# Designing a minibinder for an EthD domain-containing protein

The target is an EthD domain-containing protein from Actinomycetes bacterium.

Target sequence: MVKLVFVAYRKKGMTHEEYVERLKVHAELVMTVKDVTRMRKYVQVHPLPGDANVQFLAARGMTLDDMPDGMAEVWWDSVEDMYAGFSGEEGAKAAQLLVEDEARFLDVDRCIAFLADDKVIFDFGHERA

Starting binder sequence: MTKEEFLRKMRRIFKEMEKIMEKLEEAGDENSPEYEALMGMLFLVFVFMRQLVKRYEEEQEEQ

Backbone model:
Amino acid sequence: MVKLVFVAYRKKGMTHEEYVERLKVHAELVMTVKDVTRMRKYVQVHPLPGDANVQFLAARGMTLDDMPDGMAEVWWDSVEDMYAGFSGEEGAKAAQLLVEDEARFLDVDRCIAFLADDKVIFDFGHERA
Amino acid sequence: MTKEEFLRKMRRIFKEMEKIMEKLEEAGDENSPEYEALMGMLFLVFVFMRQLVKRYEEEQEEQ
Repeated sequence: MVKLVFVAYRKKGMTHEEYVERLKVHAELVMTVKDVTRMRKYVQVHPLPGDANVQFLAARGMTLDDMPDGMAEVWWDSVEDMYAGFSGEEGAKAAQLLVEDEARFLDVDRCIAFLADDKVIFDFGHERA
Repeated sequence: MTKEEFLRKMRRIFKEMEKIMEKLEEAGDENSPEYEALMGMLFLVFVFMRQLVKRYEEEQEEQ
């Protein structure tokens, strides 16, 4: 499998609350096009609320200024399947809808995206001893 | 973004489109998985280009 990692920064002047609400709307859009685009899995990564990140970053001597608003991960069976999912009229329309919606709430020039492959070094699974 | 940055990004996009078009001609078989993937790649480039133009125009209007 291959995945897209998308590190998201919200538009200037947008509150975190507004970003969260828009991200819910975006997720609904993704649900409508997931089959046409051959998406296998979609995960939203939300920074923890409250003081957890403030305390963690301060202990490391790191700034909050560069912390993204979130991250998205989307998986396909292969790079070929990803591009094939965007081929033709329906796939191209789905891509346009997604990119247009992203531009409504993201500072796109600040966002970072890359295709990736997971290398699992360690995994406990879901249960703890 | 500046006009210079916009034009630089546009030139890169056109170069990538030319590379994809050449690969499509070389592949030849419109029914192959390779051809289908190249078409998807081309459509994505068009979508990204259109959105880049939109963002640039909107930024100019906000000034």

All structures and outcomes here are computed predictions, not measurements.

## Helix 2 and the binder's N-terminus

What happens with M1K+F48L? The binder's M1 grazes the target's D109, and its F48, in helix 2, rests against the target's V99. The result is a predicted loss, so the starting design remains the baseline, the best design so far. The variant cannot be placed reliably on the target. Leucine may cover V99 less well than an aromatic ring, but either substitution could be responsible.

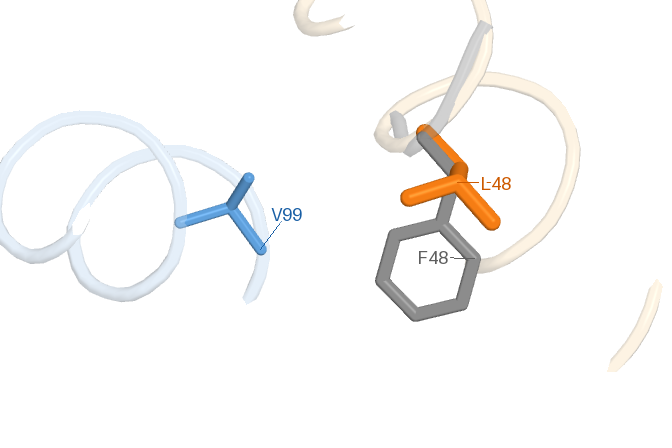
F48L beside the target's V99, with the variant laid onto the earlier design's pose, the old side chain in gray, the new one in orange and target residues in blue. Dashes in these pictures mark polar contacts in a single prediction; the text counts only contacts that most of the models share.

How does M41R+V47I fare? The binder's M41 lies against the target's Y83, while V47 meets the target's A95, Q96 and V99. Predicted affinity increases, and both substitutions enter the baseline. The new residues keep the same partners. Isoleucine may fill the space more snugly, and arginine can lay its long side chain along a tyrosine ring, but the gain cannot be assigned to either alone.

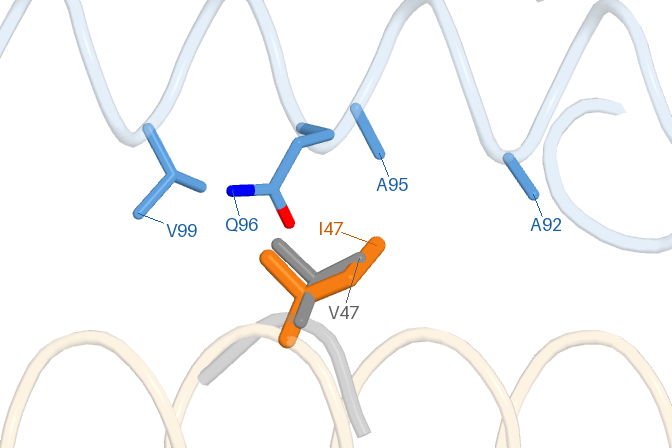
V47I with the target's A92, A95, Q96 and V99.

## The ends of the binding helix

What does E36A do? Near the start of helix 2, the binder's E36 forms a salt bridge with the target's R38 and touches its A84. The substitution is expected to reduce affinity sharply and is not kept. No dependable binding pose emerges. Alanine cannot pair with arginine, so this baseline may rely on the salt bridge to hold that end of the helix.

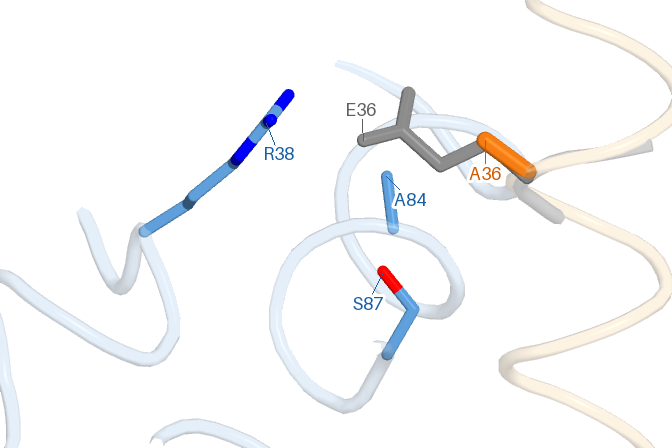
E36A with the target's R38, A84 and S87.

And R55H, toward the other end? The binder's R55 leans on the target's V108 and forms a salt bridge with its D109. Predicted affinity is essentially unchanged, and the baseline keeps arginine. H55 touches both residues and hydrogen-bonds to D109. Elsewhere, the binder's K9 loses its salt bridge to D109, while I47 reaches the target's A92. The new contacts may roughly offset the lost charge pairs.

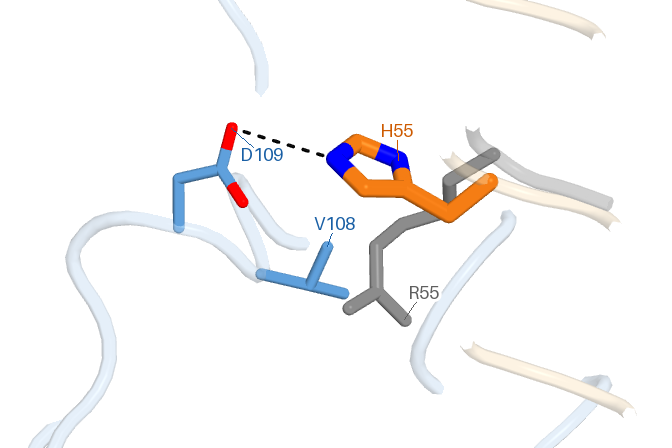
R55H with the target's V108 and D109.

## Around the target's Y83 and F86

What comes of F43N+L44I? The binder's F43 sits against the target's S87 and A92, and L44 against its Y83 and F86. The variant scores level with the baseline and is set aside. N43 retains A92 and hydrogen-bonds to the backbone of F86, while I44 touches F86 but no longer Y83. Both substitutions could be neutral, or their effects could cancel.

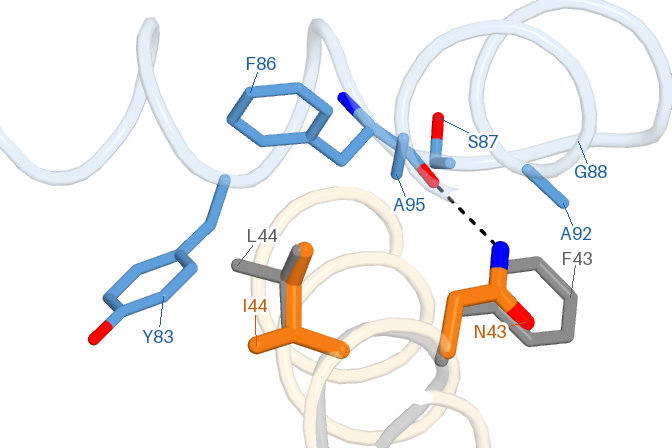
F43N+L44I with the target's Y83, F86, S87, G88, A92 and A95.

How does the binder respond to E36V+R41I? These substitutions replace the residues that pair with the target's R38 and lie along its Y83. The variant scores far below the baseline, and neither is retained. The model finds no convincing placement for it. Losing the R38 salt bridge is a plausible cause, as with E36A on this same baseline, although R41I may contribute.

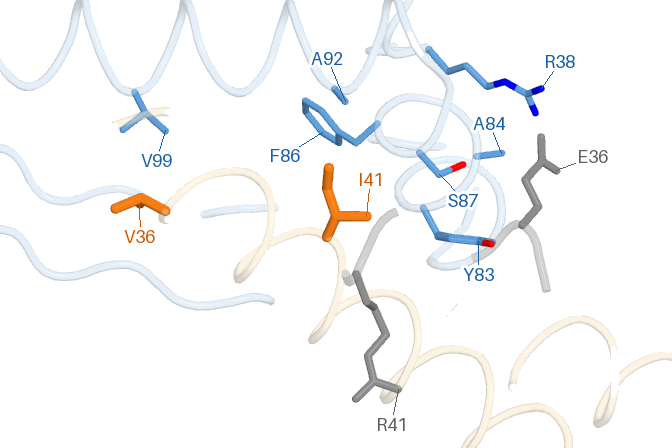
E36V+R41I with the target's R38, Y83, A84, F86, S87, A92 and V99.

What does F43N do alone? It again removes the ring beside the target's S87 and A92, this time with the binder's L44 intact. The predicted gain is large, and the variant becomes the baseline. N43 hydrogen-bonds to the backbone of the target's F86 and still touches A92. A small amide probably suits this exposed backbone better than a bulky ring does. The comparison also indicates that L44I cancels the benefit in F43N+L44I, perhaps by giving up Y83.

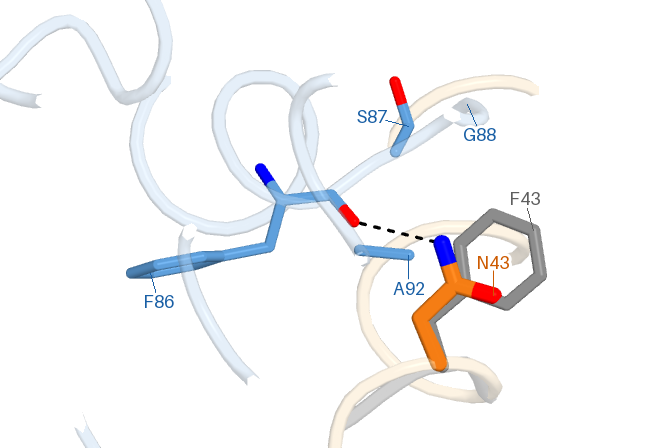
F43N with the target's F86, S87, G88 and A92.

## The central face of helix 2

What is the effect of I47H? The binder's I47 nestles against A95, Q96 and V99 on a target helix. Predicted affinity holds about steady, so isoleucine stays. Histidine keeps those partners, and the target's E100 gains a salt bridge with the binder's R50 and a contact with its Q51. The site seems to tolerate some polarity, though the added contacts bring no net predicted benefit.

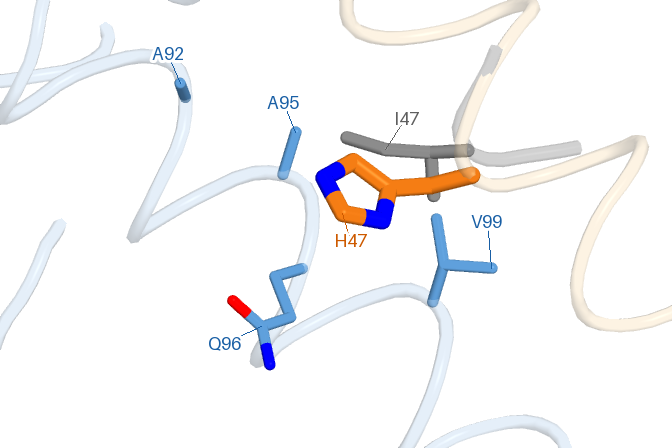
I47H with the target's A92, A95, Q96 and V99.

How does L44W compare? The binder's L44 fits against the target's aromatic Y83 and F86. Predicted affinity decreases steeply, and the baseline stands. Tryptophan keeps both partners and extends to the target's A95 and V99, but the binder's F48 loses its hold on V99. The large ring probably crowds its neighbour out, so touching more of the target need not mean fitting it better.

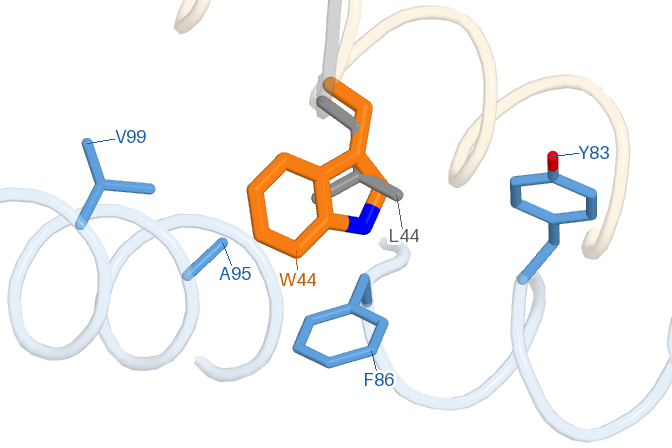
L44W with the target's Y83, F86, A95 and V99.

What follows from R41A? The binder's R41 runs alongside the target's Y83. This variant scores below the baseline, which retains arginine. Alanine still touches Y83, so a change of partners does not explain the result. A methyl group presumably covers less of the ring, and it offers no positive charge to interact with the aromatic face.

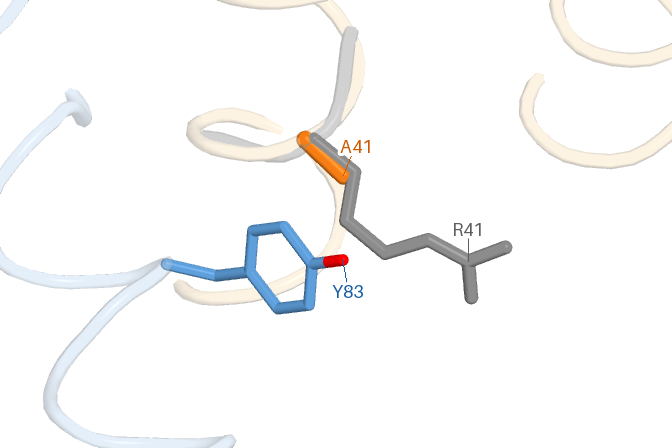
R41A with the target's Y83.

What about L44N? It puts an amide of similar size where the binder's leucine meets the target's Y83 and F86. The outcome is a large predicted loss, and leucine stays. The variant has no well-defined position on the target. Burying an amide against these rings is probably costly. Together with the isoleucine and tryptophan results, this suggests that position 44 needs both nonpolar character and the right shape.

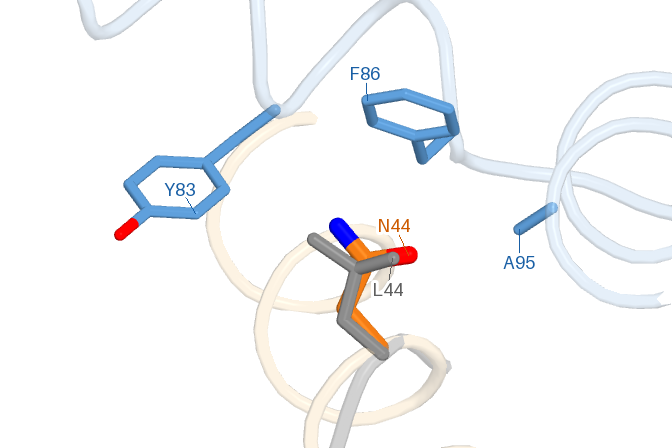
L44N with the target's Y83, F86 and A95, the variant laid onto the earlier design's pose.

How does F48H fare? The binder's F48 covers the target's V99, and histidine is a smaller, more polar ring. The substitution is expected to reduce affinity greatly and is dropped. H48 makes no lasting contact with the target. The binder's K9 also loses its salt bridge to the target's D109, R55 leaves V108, and E59 moves away from the like-charged D109. The phenyl ring may help seat this whole end of the interface.

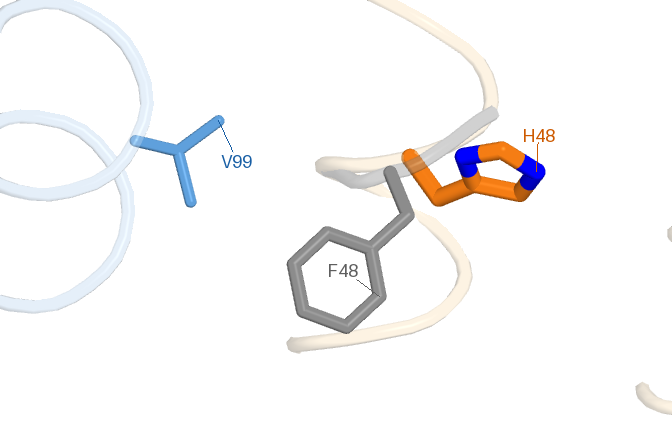
F48H with the target's V99.

What happens with G40L? The binder's G40 only brushes the target's Y83, F86 and S87. The variant scores far below the baseline, so glycine remains. No reliable pose is predicted. Although leucine generally favors a helix more than glycine does, the target probably comes too close here to leave room for it. Light contact at a glycine need not signal a cavity to fill.

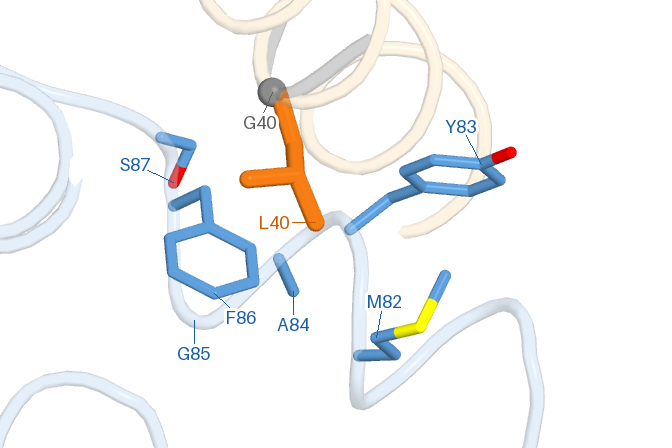
G40L with the target's M82, Y83, A84, G85, F86 and S87, the variant laid onto the earlier design's pose.

## The rim and neighbouring positions

What does M39D bring? The binder's M39 makes only glancing contact with S87 in a target loop. There is a predicted gain, and D39 joins the baseline. Aspartate settles against S87 and hydrogen-bonds to the backbone of the target's G88. As with N43, a short polar side chain appears to suit this stretch because it can engage the main chain directly.

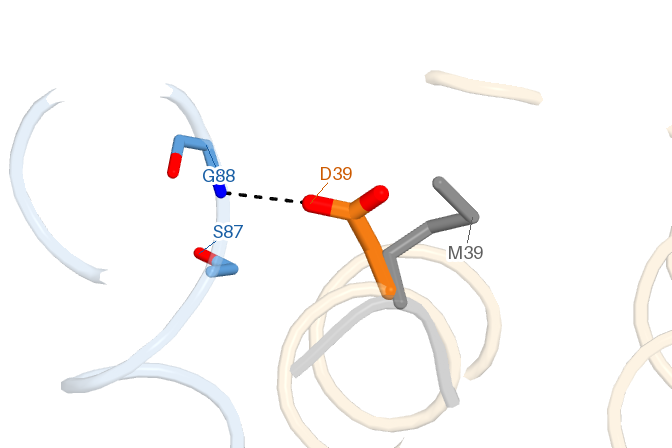
M39D with the target's S87 and G88.

How does F48N turn out? It replaces the binder's ring over the target's V99 with a small amide. Predicted affinity decreases, and phenylalanine is retained. N48 does not stay in touch with the target, and the binder's I47 and R55 lose their contacts with A92 and V108, respectively. Like the histidine result, this points to a need for a broad nonpolar surface at position 48.

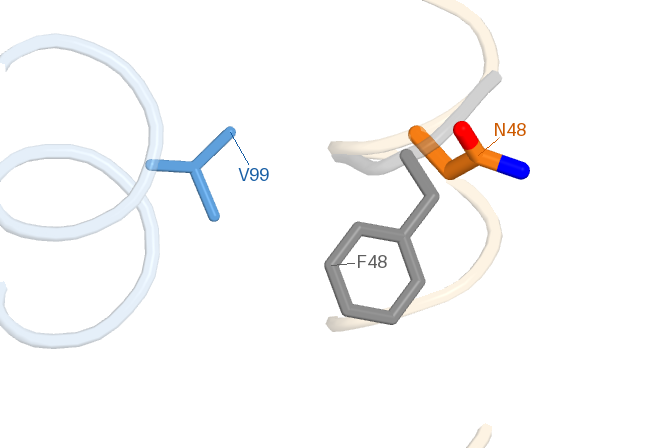
F48N with the target's V99.

What does E36A do in a baseline that now carries N43 and D39? The binder's E36 still pairs with the target's R38 and touches A84. This time predicted affinity is about the same, and the baseline keeps glutamate. Alanine preserves the A84 contact without the salt bridge. The backbone hydrogen bonds from N43 and D39 may now secure this region, which would explain why the same substitution causes a large predicted loss in the earlier baseline.

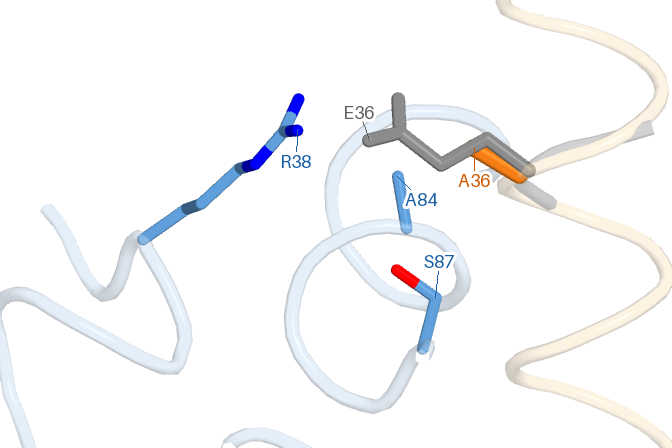
E36A with the target's R38, A84 and S87.

What is the result of R41Y+R50L? The binder's R41 flanks the target's Y83, and R50 just skims its Q96. The pair is expected to reduce affinity, and neither substitution is carried forward. Y41 still meets Y83, while L50 has no persistent target partner. Tyrosine may suit the ring less well than arginine does, or losing the charge at position 50 may matter; the variant cannot separate these possibilities.

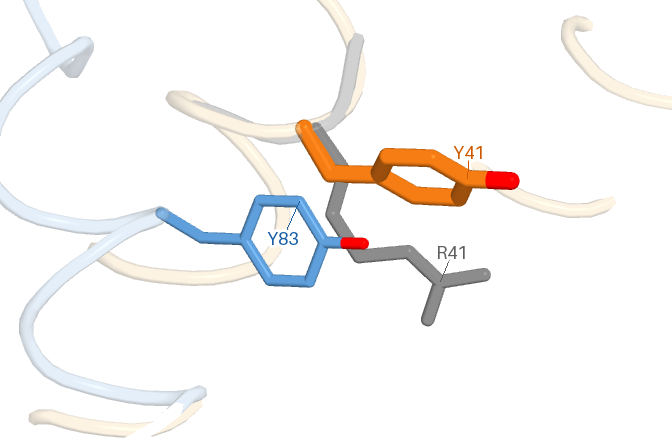
R41Y with the target's Y83.

What about K15R+E30K? The binder's K15, in helix 1, and E30, in a loop, have no consistent contact with the target. The variant scores on a par with the baseline and is not adopted. Neither new residue engages the target, which probably explains why even a charge reversal makes little difference.

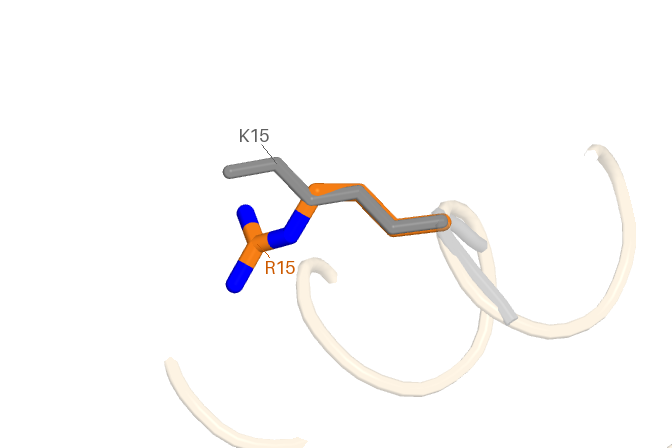
K15R, with no target residue close enough to be drawn.

## What this target wants from a binder

The best design overall carries M39D+M41R+F43N+V47I. It scores far above the starting design, and its interface is predicted with confidence.

Final binder sequence: MTKEEFLRKMRRIFKEMEKIMEKLEEAGDENSPEYEALDGRLNLVFIFMRQLVKRYEEEQEEQ

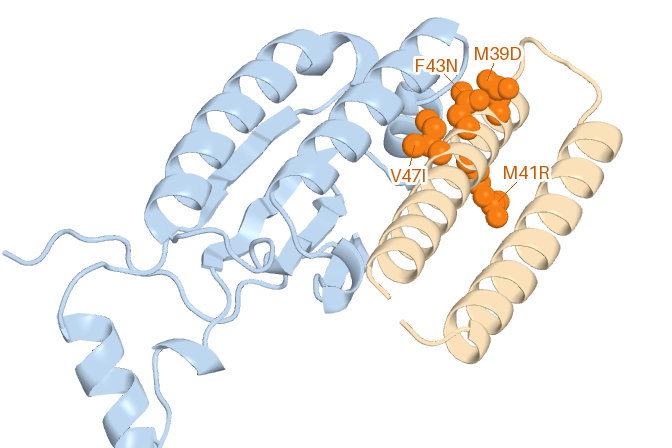
The whole final complex, with the target in pale blue, the binder in pale orange and side chains that differ from the start as orange spheres.

The predictions favor a binding helix with a closely fitted nonpolar centre: L44 against the target's Y83 and F86, F48 over V99, and I47 along A92, A95, Q96 and V99. Position 47 also accepts histidine. Arginine at position 41, beside Y83, is preferred to alanine.

Along the target's F86, S87 and G88, the predictions favor short polar side chains that hydrogen-bond to the backbone. In the final model, the binder's N43 bonds to F86 and G88, and D39 to G88.

The flanking salt bridges appear more flexible. The binder's E36, paired with the target's R38, seems important until N43 and D39 are present, and position 55 accepts arginine or histidine opposite D109.

The predictions argue against bulk at G40, against polar replacements for F48, and against making L44 larger, polar or branched next to the backbone.